# Nanobody mutations at a helical face of a YdhG-like protein

The surface covered by this nanobody was a mostly helical face of a bacterial YdhG-like domain-containing protein, with a short loop running between the helices. It combined small and hydrophobic side chains with acidic and basic ones. All structures and effects on binding described here came from computational prediction, and none was measured.

Target sequence: MNASLIIDDIIANLADWRGIMFASIRRIIHDADSEIIEELKWMGTPVWSHNGIVCLAKAFKDKVKITFPNGASLSDPNKIFNAELGGKQWRAIDIYKDDKINENSLKMLIQSTVNYNSAKLKAGKTKGTIKNKSSK

Starting nanobody: QVQLVESGGGLVQAGGSLRLSCAASGFTHEPDVLAWYRQAPGKEREWVAAIFVRSSVLKYADSVKGRFTISRDNAKNTVYLQMNSLKPEDTAVYYCYVISKGDYWGQGTQVTVSA

Computed backbone of the complex, before any changes:
């Protein structure tokens, strides 16, 4: 069973506003980048990836949380990160009942994460090429 | 251009029934979610019922479970909400909501349930 089918079931099994919010978040993520793939990590957490993890999402009793593992490295001019603000690298968006998502701001964060991942991947290839100079 | 048009609202006595319709047009993609929301005066908009299309799963808010039925006619691109055993607490503006290549809301239809 592929990750996207399992994510379909996760969303449908949320019995309230969280399922609908999760489906909207999923749509926005894919609208932001057509090459994003869906994965399951940590024993069943939905993850969106392009050249590495872009974000992950989980529903809790009273909220839906979107987590950006590299969020501290991203610009967030509309200040939509509202959780994990004390973390070294991780940032999150906690979405409660009746909250509205700023769709354009979320798309910008997704695109910024993809750009960050791609830049980091290229830097890793360059660093790996010269790594035998210093780390032996 | 995507359009959602609700109809079927009105005034009804407690214990009565209404059937709401939401005619959808202009969609180029199969929807992911078809849903009904409602908003009573002075309250926040709340979810009522949904169809999760890819999973073929129907879900209902606890307050309407057993009384309301959501359904779909694919040939007519229409979503229905059959509302039975109506209570004064069901009085609200009812909104059709669709997730497809965007999130779309209808303009709403008033349902008023008198004691």
């Amino acid at each position: 069973m592929n990750a996207s089918l399992i994510i379909d079931d996760i969303i449908a099994n949320l019995a309230d506003w969280r399922g609908i919010m999760f489906a909207s978040i999923r749509r926005i993520i894919h609208d932001a980048d057509s090459e994003i793939i869906e994965e399951l990590k940590w024993m069943g957490t939905p993850v969106w990836s392009h050249n590495g993890i872009v974000c992950l999402a989980k529903a809790f009793k009273d909220k839906v949380k979107i987590t950006f593992p590299n969020g501290a490295s991203l610009s967030d001019p509309n200040k939509i990160f509202n959780a994990e603000l004390g973390g070294k690298q991780w940032r999150a968006i906690d979405i409660y009942k009746d909250d509205k998502i700023n769709e354009n701001s979320l798309k910008m964060l997704i695109q910024s994460t993809v750009n960050y991942n791609s830049a980091k991947l290229k830097a890793g290839k360059t660093k790996g090429t010269i790594k035998n100079k210093s780390s032996k | 251009q995507v359009q959602l048009v609700e109809s079927g609202g009105g005034l009804v006595q407690a214990g009565g029934s209404l059937r709401l319709s939401c005619a959808a047009s202009g969609f180029t993609h199969e929807p992911d979610v078809l849903a009904w929301y409602r908003q009573a005066p002075g309250k926040e908009r709340e979810w009522v019922a949904a169809i999760f299309v890819r999973s073929s799963v129907l879900k209902y808010a606890d307050s309407v479970k057993g009384r309301f039925t959501i359904s779909r006619d694919n040939a007519k691109n229409t979503v229905y909400l059959q509302m039975n055993s109506l209570k004064p607490e069901d009085t609200a503006v009812y909104y059709c909501y669709v997730i497809s290549k965007g999130d779309y809301w209808g303009q709403g239809t008033q349902v008023t349930v008198s004691a």

Residues are numbered sequentially along each chain, without an antibody numbering scheme. In the starting model, the binder's CDR2 lay over target Asp8, Ile11, Ala12 and Gly19, while CDR3 ran along Ile20, Ala23, Ser24, Arg27 and Asp31. Framework residues also reached target Ala15, Asp16 and Ile20. Each variant added one binder mutation to the current lead, meaning the best design up to that point.

## Val57Tyr

Judged against the starting design, the Val57Tyr variant's predicted hold on the target was much looser. In CDR2, Val57 had rested against target Ala12. With tyrosine, the complex could not be modelled with confidence, so no new contacts could be read. A broad, rigid ring may have been hard to accommodate so close to the helix.

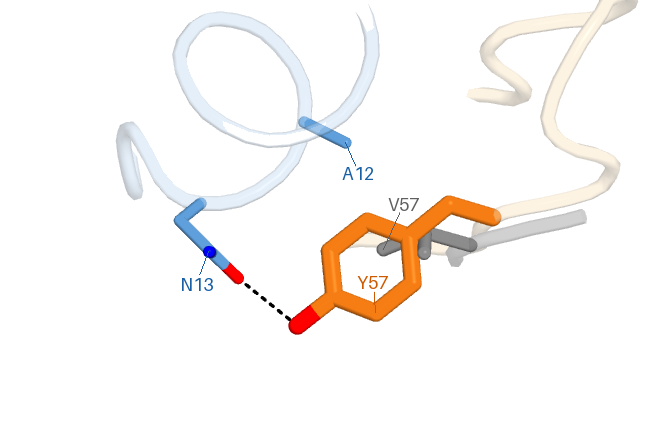
Val57Tyr beside target Ala12 and Asn13, with the old side chain in gray, the new one in orange and target residues in blue. Dashes in these pictures mark polar contacts in a single prediction; the text follows the consensus of the predictions, so the two can differ.

## Lys101Val

The Lys101Val mutation sharply decreased the binder's predicted affinity. This CDR3 lysine had formed a salt bridge with target Asp31, and the variant had no reliable placement on the target. Valine is short and uncharged, so losing a long cationic side chain near that acid was a plausible cause.

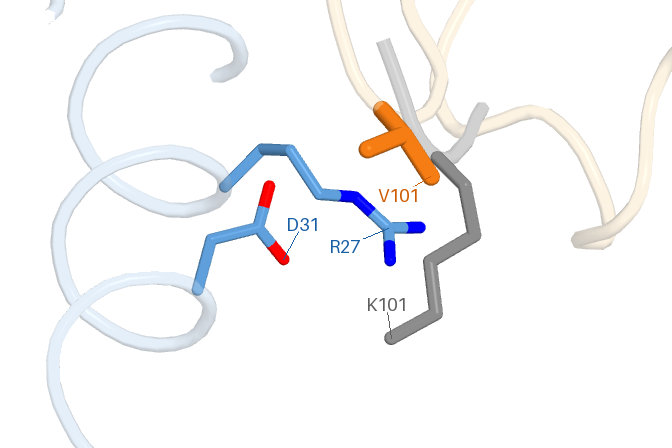
Lys101Val with target Arg27 and Asp31.

## Gly102Val

For the Gly102Val variant, predicted binding deteriorated severely. Gly102, in CDR3, had only grazed target Arg27, and the valine version gave no trustworthy complex. So faint a contact explained little. Glycine allows backbone angles that a branched residue resists, and the loop may have needed that freedom.

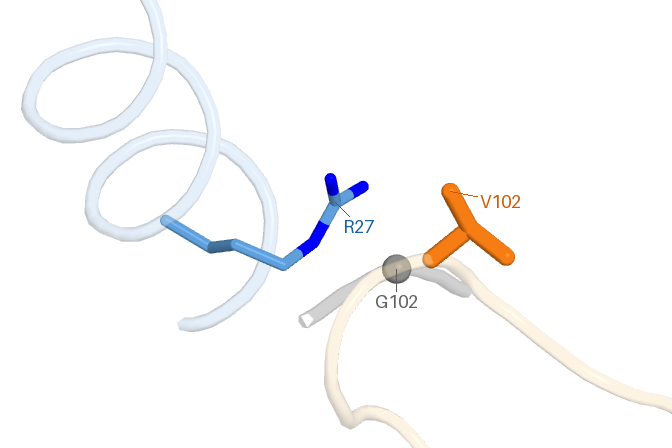
Gly102Val next to target Arg27.

## Tyr97Ile

Tyr97Ile greatly weakened binding in the prediction. The CDR3 tyrosine had lain against target Ile20, whereas the isoleucine variant's binding position was uncertain. Both residues can make hydrophobic contacts, which suggested that the ring's reach or flat shape mattered here.

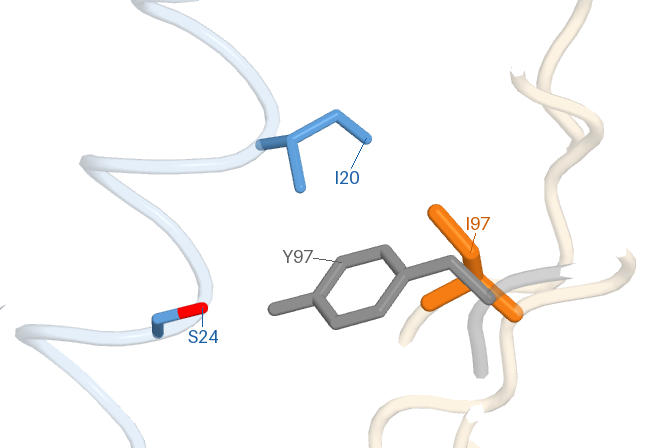
Tyr97Ile with target Ile20 and Ser24.

## Phe52Tyr

Phe52Tyr was predicted to make the nanobody a tighter binder. In CDR2, Phe52 had covered target Ile11, Ala12 and Gly19. Tyrosine kept all three contacts, added one with Ile20 and formed a hydrogen bond to that residue's backbone. Framework Tyr37 meanwhile lost its contact with Ile20.

The gain probably came from keeping a ring over the small target residues while adding a hydroxyl within reach of the main chain. This variant became the current lead.

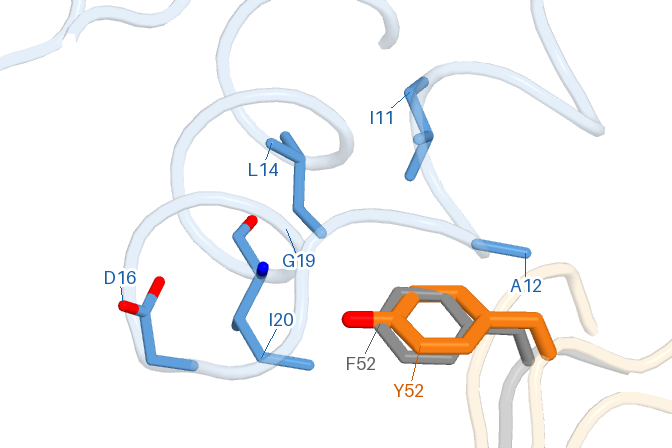
Phe52Tyr among target Ile11, Ala12, Leu14, Asp16, Gly19 and Ile20.

## Ile99Glu

Compared with the current lead, the Ile99Glu variant had a far looser predicted grip. Ile99, in CDR3, had nestled against target Ala23, Ser24 and Arg27, and the glutamate variant could not be placed dependably. Although Arg27 offered a possible charge partner, a carboxylate was probably a poor substitute for a compact nonpolar group pressed against the helix.

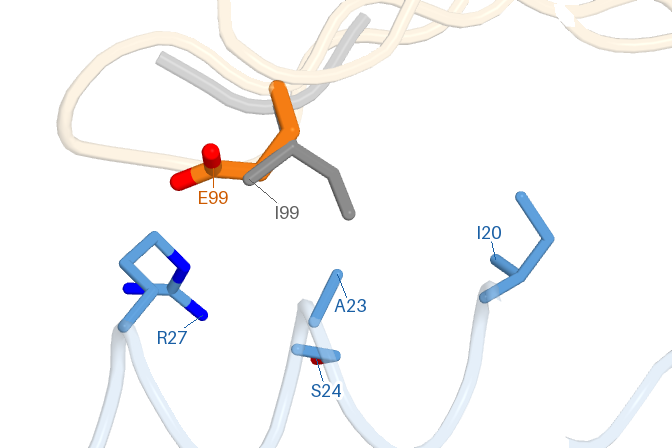
Ile99Glu laid onto the earlier design's pose, with target Ile20, Ala23, Ser24 and Arg27.

## Arg54Lys

The Arg54Lys mutation lowered computed affinity. Arg54, in CDR2, had both leaned on target Asp8 and formed a salt bridge with it, despite lying near the like charge of target Arg26. Lysine still touched Asp8 but lost the bridge, and it was no longer close to Arg26. Arginine's broad guanidinium group apparently paired with the acid well enough to outweigh any repulsion.

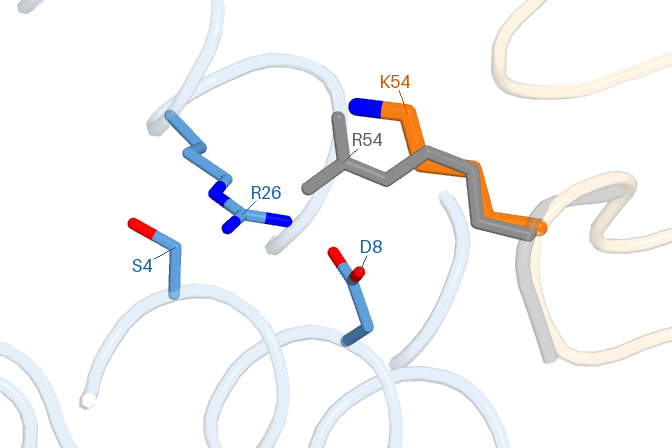
Arg54Lys with target Ser4, Asp8 and Arg26.

## Val57Lys

With Val57Lys, modelled binding improved. Valine had contacted only target Ala12. Lysine preserved that contact and added a salt bridge with Asp9 and a hydrogen bond to Asn13. Elsewhere, framework Glu44 came into contact with target Asp98.

A slender, flexible chain could apparently lie across the alanine and deliver its charge to polar neighbors, which tyrosine's ring could not do. The current lead now carried Phe52Tyr and Val57Lys.

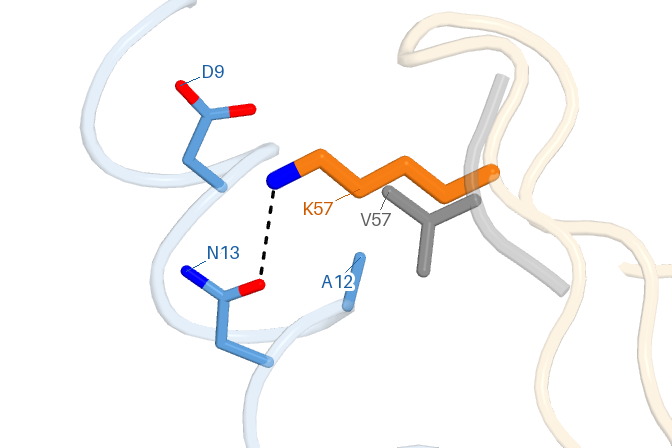
Val57Lys with target Asp9, Ala12 and Asn13.

## Asp103Glu

Asp103Glu left predicted binding essentially as it was. In CDR3, Asp103 had made a hydrogen bond to target Ser24 and a salt bridge with Arg27. Glutamate retained both and packed against the two residues as well, while binder Ser55 picked up a hydrogen bond to the backbone of target Asp8. Either acid seemed to supply the useful chemistry, and the extra contacts brought no clear benefit. The lead kept aspartate.

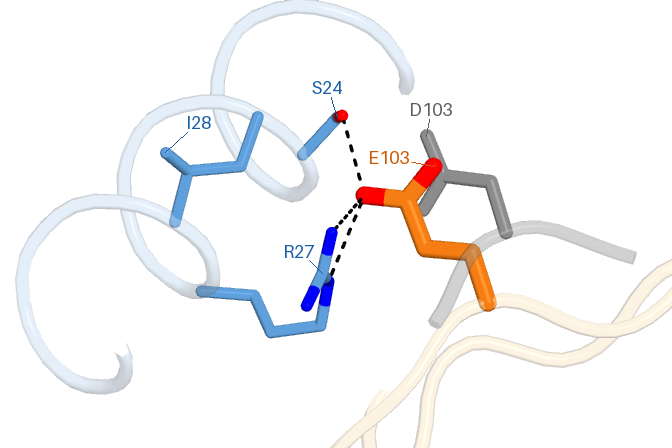
Asp103Glu with target Ser24, Arg27 and Ile28.

## Ile99Phe

Ile99Phe was expected to make the nanobody a much looser binder than the current lead. Isoleucine had fitted against target Ala23, Ser24 and Arg27, but phenylalanine yielded no convincing bound arrangement. Together with the glutamate result, this suggested that the site was selective for size and shape as well as nonpolar character.

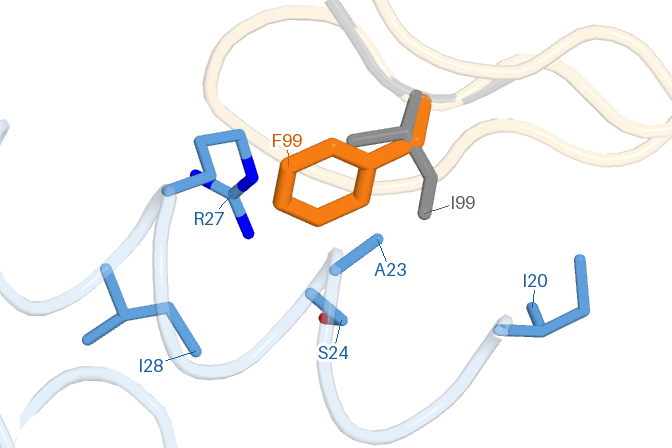
Ile99Phe superimposed on the earlier design's pose, with target Ile20, Ala23, Ser24, Arg27 and Ile28.

## Asp32Arg

Against the current lead, the Asp32Arg variant's computed hold was looser. Asp32, in CDR1, had made no consistent contact with the target. Arginine brought a positive charge near target Arg26, while binder Arg54 no longer lay close to that residue. Replacing an acid with a base beside a target arginine probably made the local electrostatics less favorable.

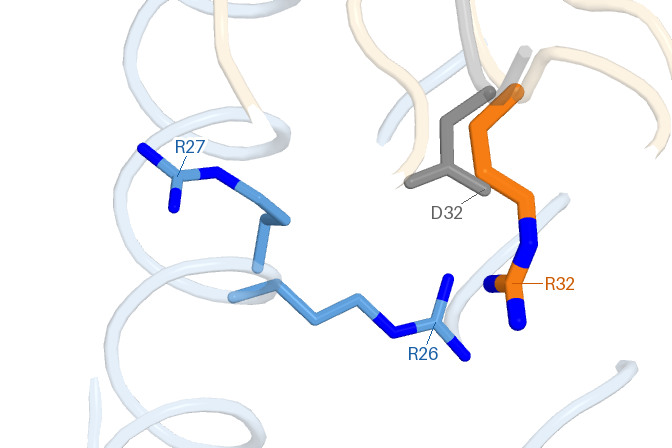
Asp32Arg with target Arg26 and Arg27.

## Ser55Gly

The Ser55Gly mutation caused a large drop in predicted affinity. In the current lead, this CDR2 serine only brushed target Asp8, Asp9 and Ala12, and glycine did the same. Binder Lys59 gained a contact with target Asn13. These contacts did not account for the loss, although glycine may have made the loop too flexible.

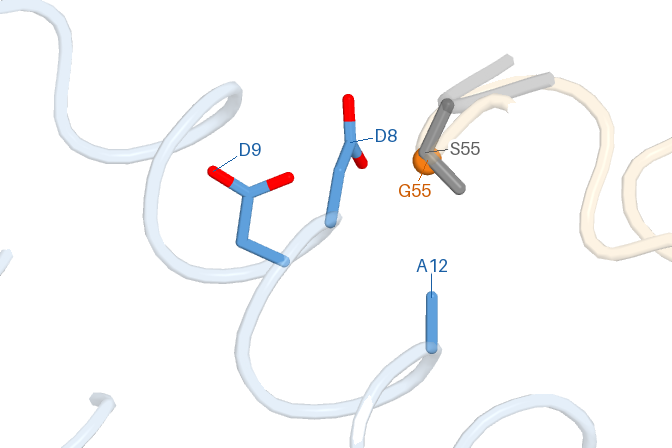
Ser55Gly with target Asp8, Asp9 and Ala12.

## Ser55Arg

For the Ser55Arg variant, predicted binding improved. Where serine had skimmed target Asp8, Asp9 and Ala12, arginine packed against all three and formed a salt bridge with Asp9. Framework Trp47 lost its contact with target Ile20. Binder Lys59 gained one with target Asn13, but it had also done so with glycine, making that an unlikely explanation.

A long, positive side chain apparently suited this acidic stretch of helix. Ser55Arg joined Phe52Tyr and Val57Lys in the current lead.

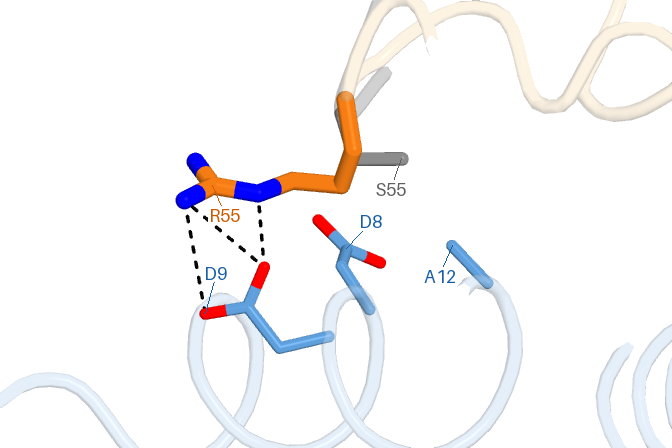
Ser55Arg with target Asp8, Asp9 and Ala12.

## Lys59Leu

Lys59Leu weakened modelled binding substantially. In CDR2, Lys59 had rested on target Asn13, whereas leucine contacted Ala15 instead. Binder Trp47 regained its contact with target Ile20, and binder Lys57 formed a hydrogen bond to the backbone of target Ala12. These additions did not compensate. Lysine's reach or charge may have suited this polar edge, though the contacts left the size of the loss unexplained.

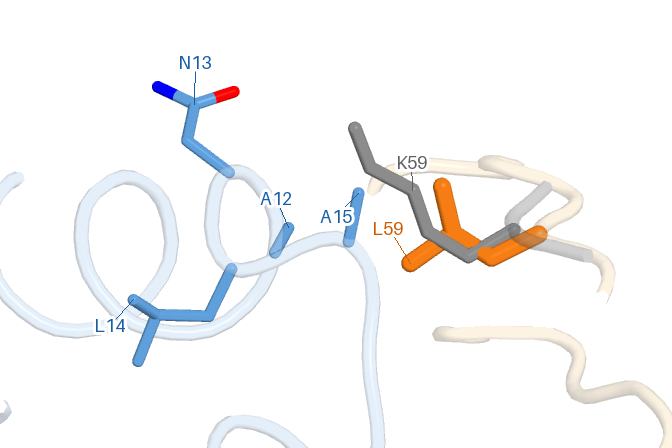
Lys59Leu with target Ala12, Asn13, Leu14 and Ala15.

## Ser100Tyr

Ser100Tyr was predicted to make the nanobody neither tighter nor looser than the current lead. Both serine and tyrosine at this CDR3 position had only marginal contact with target Arg27. The ring seemed to be tolerated without finding a useful partner, and serine was retained.

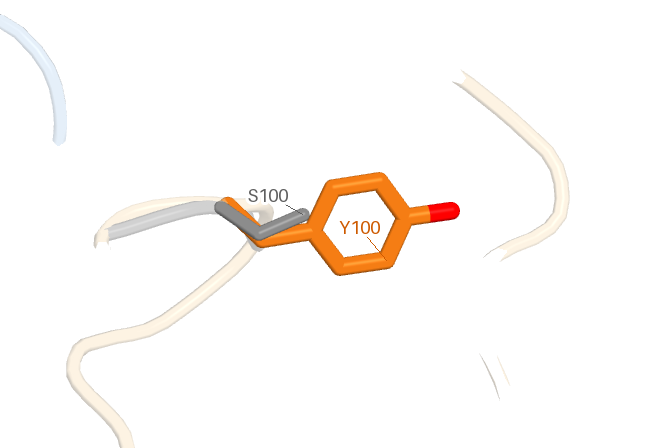
Ser100Tyr, with no target residue near enough to be drawn.

## The resulting design

The best design carried Phe52Tyr, Ser55Arg and Val57Lys, all in CDR2. It was predicted to bind much more strongly than the starting nanobody, and its interface was modelled with confidence.

Final nanobody: QVQLVESGGGLVQAGGSLRLSCAASGFTHEPDVLAWYRQAPGKEREWVAAIYVRRSKLKYADSVKGRFTISRDNAKNTVYLQMNSLKPEDTAVYYCYVISKGDYWGQGTQVTVSA

Some earlier contacts did not persist. Binder Arg55 now formed the salt bridge with target Asp9, while binder Lys57 kept its contacts with Ala12 and Asn13. The bridge between binder Lys101 and target Asp31 was also no longer evident.

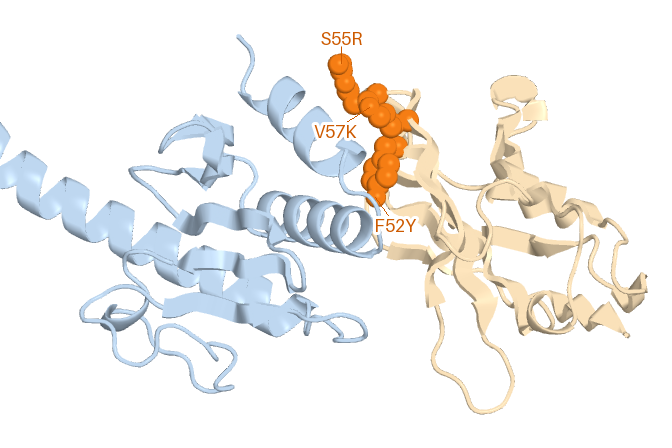
The whole final complex, with the target in pale blue, the binder in pale orange and the side chains that differ from the start as orange spheres.

## What the predictions favored on this target

Along the target's Asp8 to Asn13 stretch, the predictions favored long, positive side chains in the binder: arginine at 54 for Asp8, arginine at 55 for Asp9, and lysines at 57 and 59 beside Ala12 and Asn13. Around target Gly19 and Ile20, they favored tyrosine at binder positions 52 and 97, with the former also bonding to the backbone. Framework Trp47 covered the adjoining loop at target Ala15 and Asp16.

Against target Ala23, Ser24 and Arg27, the preferred binder residues were a compact, nonpolar isoleucine at 99 and either acid at 103. Binder Lys101 and Gly102 were both favored over valine, while position 100 accepted serine or tyrosine.

The predictions argued against aromatic bulk at binder positions 57 and 99, an acid at 99, and added positive charge at 32 near target Arg26. They also disfavored lysine at 54, glycine at 55, leucine at 59 and isoleucine at 97.